# Reading a nanobody's interface with a DUF4286 family protein

The starting design is a nanobody (VHH) that sits against the helices of a DUF4286 family protein and lays its CDR3 loop along one of the target's strands.

Target sequence: MIIYNETYVVEASAEAEWLQWMRQEHIPAAMATGYFNSHKILEVVDSPNEGVTYCIQYLTDDMTKYYLFRDRHVHHLHTRHHQQFENRYVLFNSIMKTLN

Starting nanobody: QVQLQESGGGLVQPGGSLRLSCAASGFTDGEVAMSWVRQAPGEGREWVSFILVPNGKIYYADSVKGRFTIARDNVKNTLYLLMDSLKSDDTAVYYCAKLYELNEDESELYWGQGTQVTVSS

Modelled complex:
């Protein structure tokens, strides 16, 4: 199983607004493209970063679906997110696979 | 168990029109997005259009803007794709997909079996 992980460090004052946007707009839009089977939101606890840290994990069954999503949708999705939360977040990406 | 069934595909000449339908049965509570995705022969799946349920926003791929219209009927629990001004490039299997919330922090995507659309003169 492949996990596309997006780590967001969000300004504390923006947290509630950001979670609502992510749940109602960003994540449903990413999922609706059809390249992922499911998603999970995790809060990173005990983080040394200022603000609040979240991981959004999207699951797919092969790397080809991730490459299609990356090439077709990531720029547009990240642009819309940036327009909404400019200067109130930092974003890191990773792609992982399960060992078991 | 959500089950999705597409219909309305067929053979049409360039410039023609079709209406695709997607009926859902089984457990249908918790929908958060509804989508049409297509796959041409020998190609990967390509997103066409979707509706976000919480805010009602509708999005179209650039390749179909102005020609396709997505709509839903909540009473019949049916998703539609109205396709006008069809081109040969629109030839594909069209899949319905619906996103269901398991809880606030998790969701799953469900697929229909697909319906064939062929645009040929």
């Amino acid at each position: 199983m492949i996990i596309y992980n997006e780590t967001y460090v969000v300004e504390a004052s923006a947290e509630a607004e950001w979670l609502q946007w992510m749940r109602q707009e960003h994540i449903p839009a990413a999922m609706a493209t059809g390249y992922f089977n499911s998603h999970k939101i995790l809060e990173v606890v005990d983080s040394p970063n200022e603000g609040v840290t979240y991981c959004i994990q999207y699951l797919t069954d092969d790397m080809t679906k991730y490459y299609l999503f990356r090439d077709r949708h990531v720029h547009h999705l990240h642009t819309r997110h940036h327009q909404q939360f400019e200067n109130r977040y930092v974003l890191f990406n990773s792609i992982m696979k399960t060992l078991n | 168990q959500v089950q999705l069934q597409e219909s309305g595909g067929g053979l049409v000449q360039p410039g023609g029109s079709l209406r695709l339908s997607c009926a859902a049965s089984g457990f249908t509570d918790g929908e958060v997005a509804m989508s049409w995705v297509r796959q041409a022969p020998g190609e990967g799946r390509e997103w066409v259009s979707f509706i976000l349920v919480p805010n009602g926003k509708i999005y179209y791929a650039d390749s179909v803007k102005g020609r396709f219209t997505i709509a839903r009927d909540n009473v019949k629990n049916t998703l539609y794709l109205l396709m006008d001004s069809l081109k040969s490039d629109d030839t594909a299997v069209y899949y319905c997909a619906k996103l269901y919330e398991l809880n606030e922090d998790e969701s799953e995507l469900y697929w229909g079996q697909g319906t064939q659309v062929t645009v040929s003169s």

The structures and binding effects described here all come from computation, not from measurement. Residues are numbered sequentially along each chain, not by an antibody scheme, and every mutation is in the binder.

In CDR3, binder D105, S107 and L109 pair backbone to backbone with target I41, H39 and N37, respectively, while binder E106 forms a salt bridge with target K40. Binder F50, L52 and L99 cover a helical surface that includes target P28, A29, M31 and A32. Further CDR2 residues reach target E25 and R80, and the binder's framework adds contacts through R45, W47 and W111.

Each trial is compared with the parent sequence, the best design up to that point.

## Trial 1

Binder N55 hydrogen-bonds to target E25, and binder Y100 has no lasting target contact. Binder D105 forms a salt bridge with target R23 and holds target H39 and I41 through its backbone. What do N55S, Y100V and D105N do together?

Prediction: The set is predicted to be helpful, and all three mutations enter the parent sequence. N105 keeps the strand contacts and replaces the salt bridge with a hydrogen bond. S55 only grazes target E25, and V100 stays out of steady contact. Binder V32 and K57 gain packing against target P28 and E25, respectively, while binder P54 leaves target Q24 and binder Y59 loses its bond to target E25. No single mutation can be given the credit.

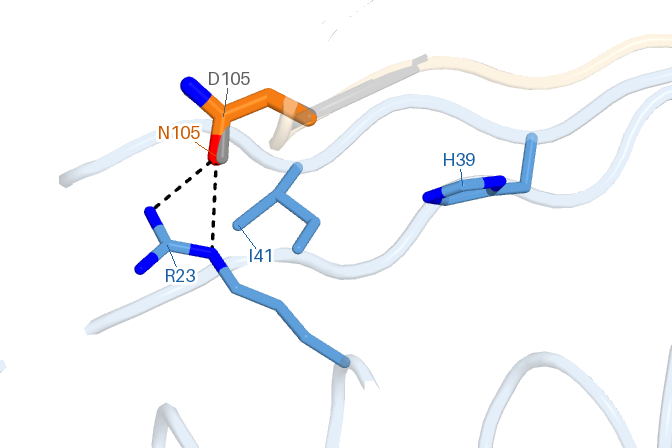
D105N, with the old side chain in gray, the new one in orange, and target R23, H39 and I41 in blue. Dashes in these pictures mark polar contacts in a single prediction; the description keeps to bonds found in a majority of the models.

## Trial 2

Binder E106, in CDR3, lies against target K40 and pairs with its charge. How does E106L fare?

Prediction: It is predicted to weaken binding greatly and is discarded. Leucine still rests on target K40, but the salt bridge is gone, as is the backbone bond from binder N105 to target H39. Packing alone apparently cannot replace glutamate's fit to this lysine.

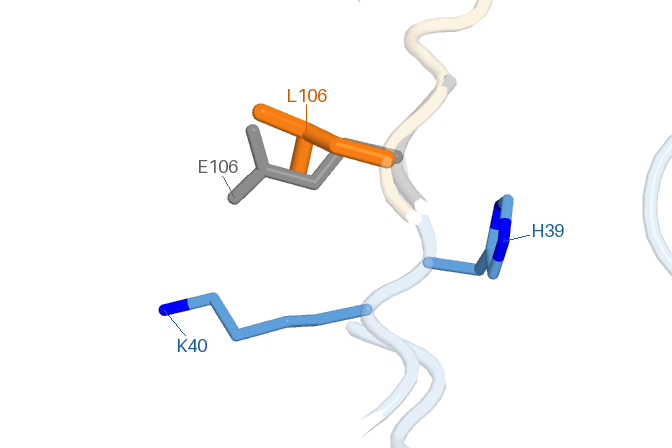
E106L beside target H39 and K40.

## Trial 3

Binder S107, in CDR3, makes several hydrogen bonds with target H39, including one between backbones. What follows from S107V?

Prediction: By the model, the variant is far less likely to bind, so serine stays. No reliable bound structure emerges. One possibility is that valine, which branches right next to the backbone, crowds the close pairing of the strands.

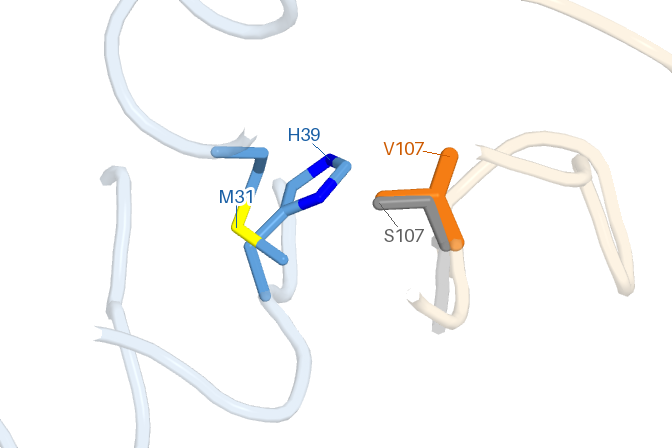
S107V with target M31 and H39.

## Trial 4

Binder F50, in CDR2, covers target A29 and A32. In CDR3, binder L99 covers target P28 and M31, and binder E106 pairs with target K40. What is the effect of F50L, L99F and E106D?

Prediction: The combination is predicted to be very harmful and is dropped. The model cannot place the binder with confidence. Resizing side chains at both the helix and the strand may spoil the fit, but this trial cannot apportion blame.

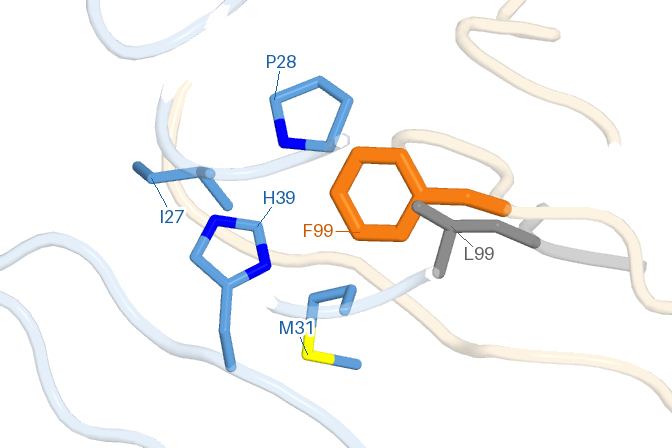
L99F with target I27, P28, M31 and H39.

## Trial 5

Binder N105 bonds to target R23, H39 and I41, binder E106 meets target K40, and binder F50 lies over target A29 and A32. How do F50N, N105W and E106H compare with the parent sequence?

Prediction: They are predicted to weaken binding sharply, and none is kept. N50 retains only target A32, W105 retains only target I41, and H106 merely brushes target S38, H39 and K40. Binder V32 also loses target P28, and binder E104 loses its salt bridge to target R23. The accumulated losses probably explain the decline.

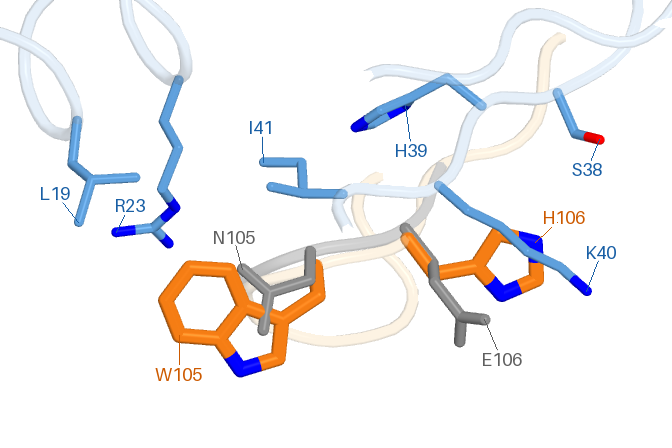
N105W and E106H near target R23, S38, H39, K40 and I41.

## Trial 6

In the parent sequence, binder E104 in CDR3 engages target R23 through packing, a salt bridge and a backbone hydrogen bond. What does E104A change?

Prediction: The mutation is predicted to be harmless but brings no gain, so E104 stays. Alanine preserves only the backbone bond, which suggests that this charge pair contributes little. Salt bridges often barely repay the cost of shedding water.

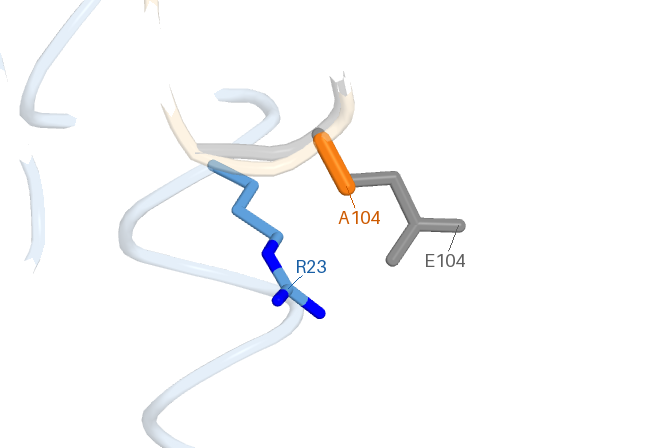
E104A next to target R23.

## Trial 7

Binder E108, in CDR3, has only glancing contact with target N37 and S38. What happens with E108P?

Prediction: It is predicted to be very harmful and is rejected. There is no dependable complex to inspect. Position 108 lies between the binder's strand-pairing residues S107 and L109, so proline's constrained backbone and missing amide hydrogen plausibly disrupt the segment.

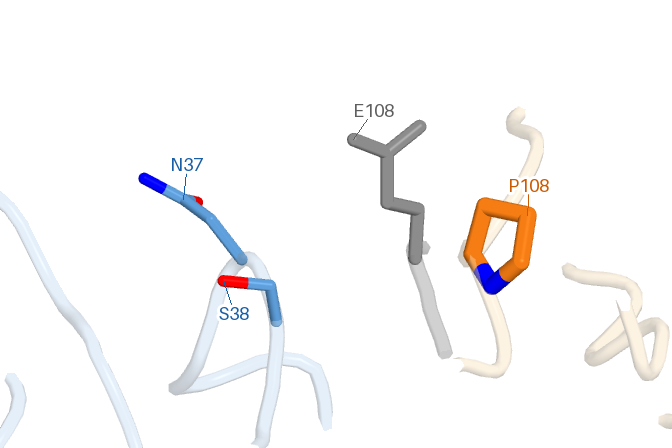
E108P beside target N37 and S38.

## Trial 8

Binder S107 is hydrogen-bonded to target H39. How does the position respond to S107K?

Prediction: The variant is about as likely to bind, by the model, and the parent sequence stands. Lysine keeps the hydrogen bonds and adds packing against target H39, although binder N105 loses its backbone bond to that histidine. Set beside S107V, this suggests that length is tolerated while branching near the backbone is not.

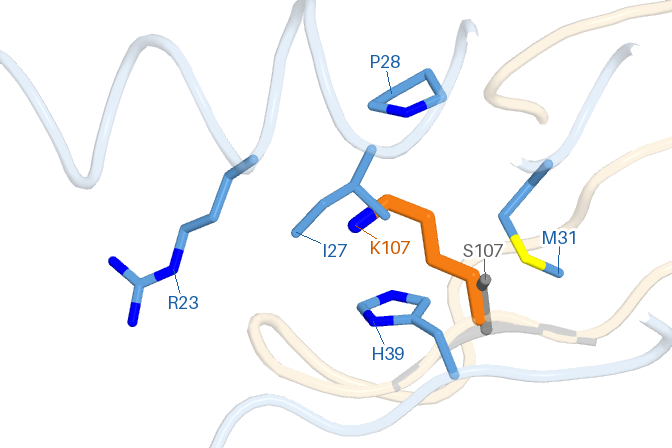
S107K among target R23, I27, P28, M31 and H39.

## Trial 9

Binder E106 both packs against target K40 and forms a salt bridge with it. What does E106D do alone?

Prediction: Binding is predicted to weaken greatly, so glutamate remains. Aspartate, one methylene shorter, keeps the salt bridge but loses the packing. Leucine had the opposite shortfall, so the site seems to need charge and reach together. This mutation could by itself account for the outcome of trial 4.

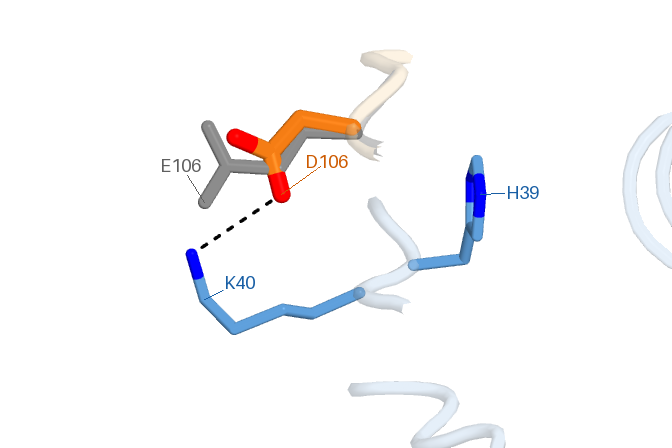
E106D with target H39 and K40.

## Trial 10

Binder L99 nestles against target P28 and M31. What is the result of L99W?

Prediction: The model finds this variant much less likely to bind, and it is set aside. It yields no trustworthy binding arrangement. The large, rigid indole probably does not fit the space that leucine occupies against the helix.

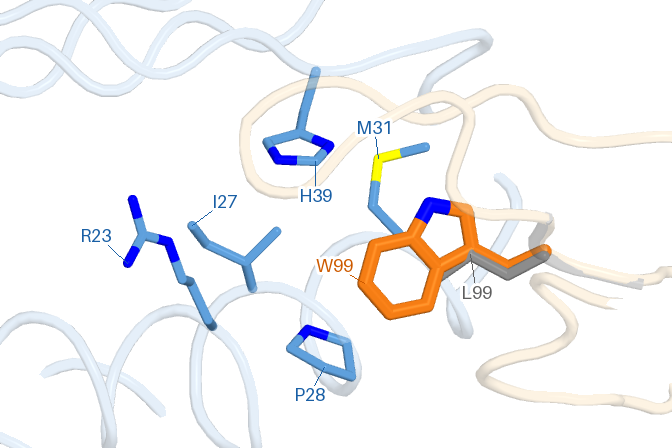
L99W among target R23, I27, P28, M31 and H39.

## Trial 11

Binder K57, in CDR2, lies against target E25 and forms a salt bridge with it. How does K57G fare?

Prediction: It is predicted to be harmless, with no advantage, and is not adopted. Glycine makes no steady contact, and binder V32 slips off target P28. Binder S55 gains a hydrogen bond to target E25, which may partly compensate.

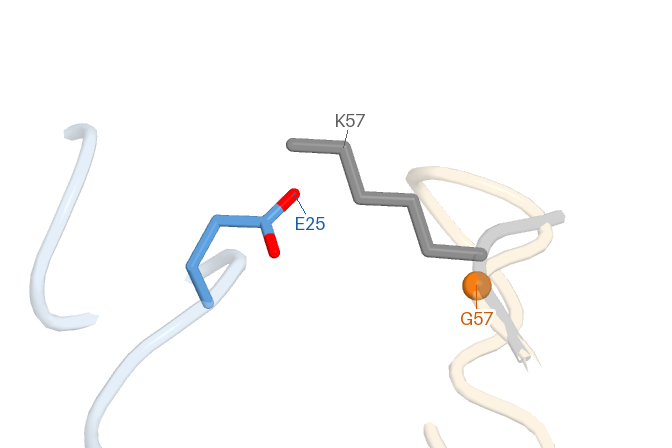
K57G beside target E25.

## Trial 12

Binder L52, in CDR2, touches target E25 and P28. What does its isomer do in L52I?

Prediction: Predicted binding is essentially unchanged, and leucine stays. Isoleucine gives up target E25 but still covers target P28, suggesting that nonpolar contact with the proline ring is the more useful of the two.

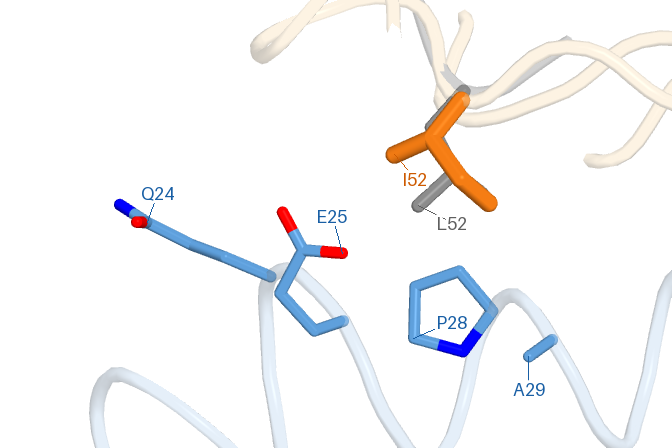
L52I with target Q24, E25, P28 and A29.

## Trial 13

In CDR3, binder E101 has no steady partner and binder E108 skims target N37 and S38. Binder L109 rests on target G34 and N37 and pairs with the latter's backbone. What comes of E101R, E108F and L109Q?

Prediction: Together they are predicted to be very harmful, and all are discarded. R101 and F108 engage the target no more than their predecessors did. Q109 keeps target N37 and bonds to the backbone of target M31 but leaves target G34, while binder S35 loses its packing on target A32. Lost nonpolar contact may matter, though the changed charge of the loop could too.

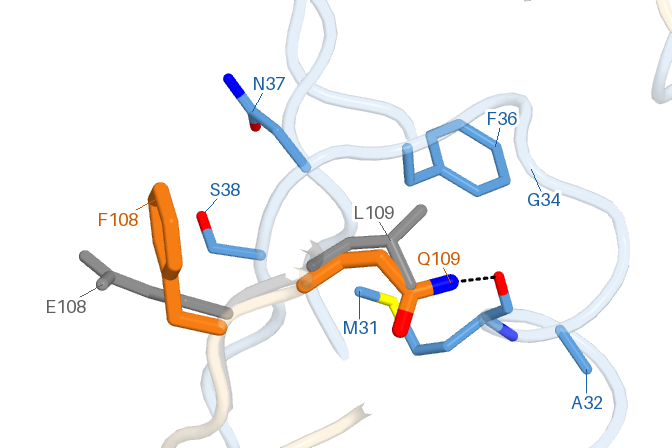
L109Q and E108F near target M31, A32, G34, N37 and S38.

## Trial 14

Binder Y59, in CDR2, lies against target R80 and hydrogen-bonds to it. What is the effect of Y59R?

Prediction: It is predicted to strengthen binding, and R59 joins the parent sequence. The arginine packs against target H76 and hydrogen-bonds to it. This new partnership appears to outweigh both the loss of tyrosine's contacts and the nearby positive charge of target R80.

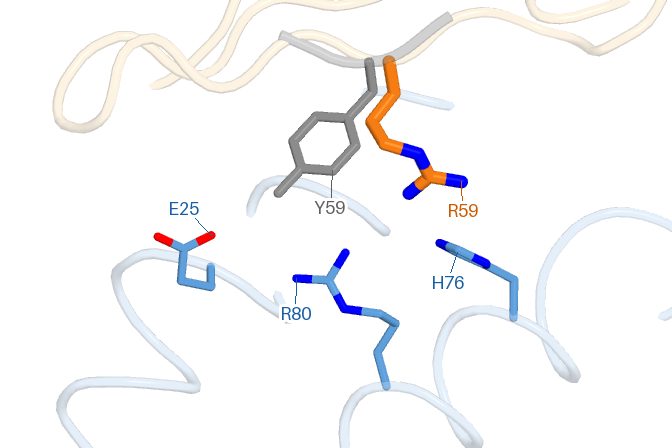
Y59R with target E25, H76 and R80.

## Trial 15

Binder E104 touches target R23, binder N105 bonds to target R23, H39 and I41, and binder E106 pairs with target K40. How do E104I, N105Q and E106D perform together?

Prediction: This variant is far less likely to bind, by the model, and is not kept. I104 still packs against target R23, Q105 holds only its backbone bond to target I41, and D106 hardly reaches target H39 and K40. Binder S107 and L109 lose their backbone pairing with target H39 and N37, suggesting that the strand loosens. Since E106D is damaging alone, the roles of the other two remain uncertain.

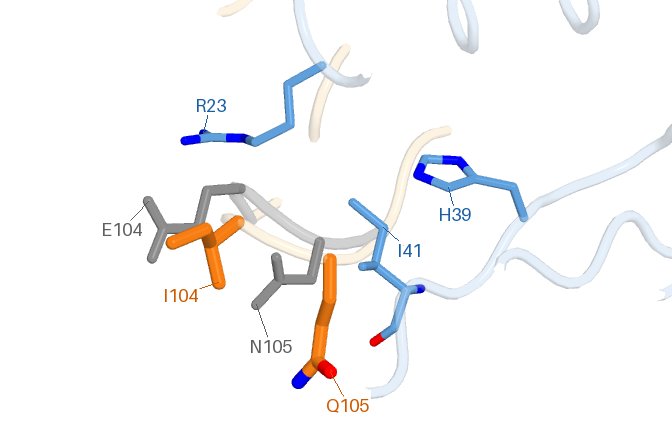
N105Q and E104I with target R23, H39 and I41.

## Trial 16

In the current parent sequence, binder L52 rests on target P28. What does L52A do?

Prediction: It is predicted to be harmful, though less severely than the other setbacks, and leucine is retained. Alanine has no lasting target contact. Given that isoleucine is tolerated, the position probably needs enough nonpolar bulk to reach the proline.

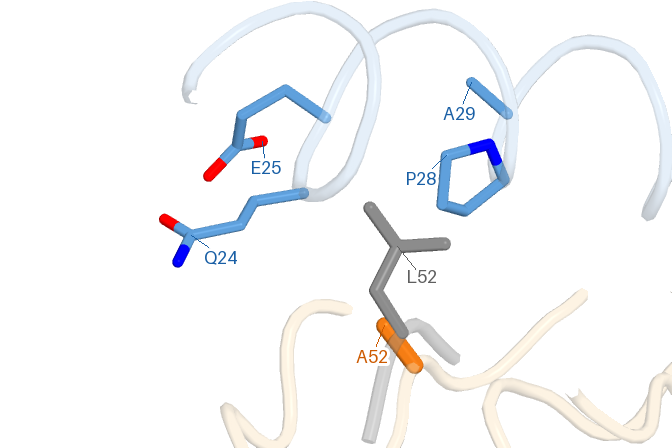
L52A with target Q24, E25, P28 and A29.

## The final design

The best design carries N55S, Y59R, Y100V and D105N. By the model it is far more likely to bind than the starting nanobody, and its interface is predicted with confidence.

Final nanobody: QVQLQESGGGLVQPGGSLRLSCAASGFTDGEVAMSWVRQAPGEGREWVSFILVPSGKIRYADSVKGRFTIARDNVKNTLYLLMDSLKSDDTAVYYCAKLVELNENESELYWGQGTQVTVSS

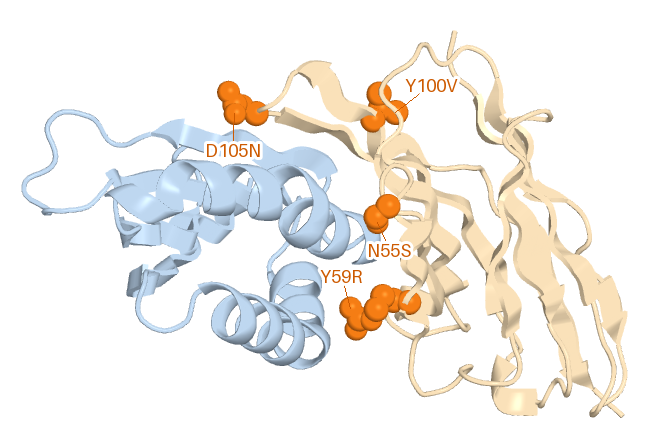
The whole final complex, with the target in pale blue, the binder in pale orange, and the side chains that differ from the start as orange spheres.

## What this target wants from a binder

The predictions favor a CDR3 whose backbone at positions 105, 107 and 109 pairs with target I41, H39 and N37. The clearest side-chain preference is glutamate at binder 106, which offers target K40 both charge and packing. Asparagine is compatible with binder 105, and either serine or lysine with 107. Leucine at binder 109 covers target G34, although its contribution is never isolated.

On the helices, the predictions favor medium-sized aliphatic residues around target P28 and M31: leucine at binder 99, and leucine or isoleucine at 52. Binder F50 covers target A29 and A32, but is changed only in combinations. Arginine at binder 59, reaching target H76, is preferred to tyrosine. The salt bridges of binder K57 and E104 each appear dispensable.

In the binder, the predictions argue against shortening or neutralizing E106, placing valine at 107 or proline at 108, enlarging L99 to tryptophan, and trimming L52 to alanine.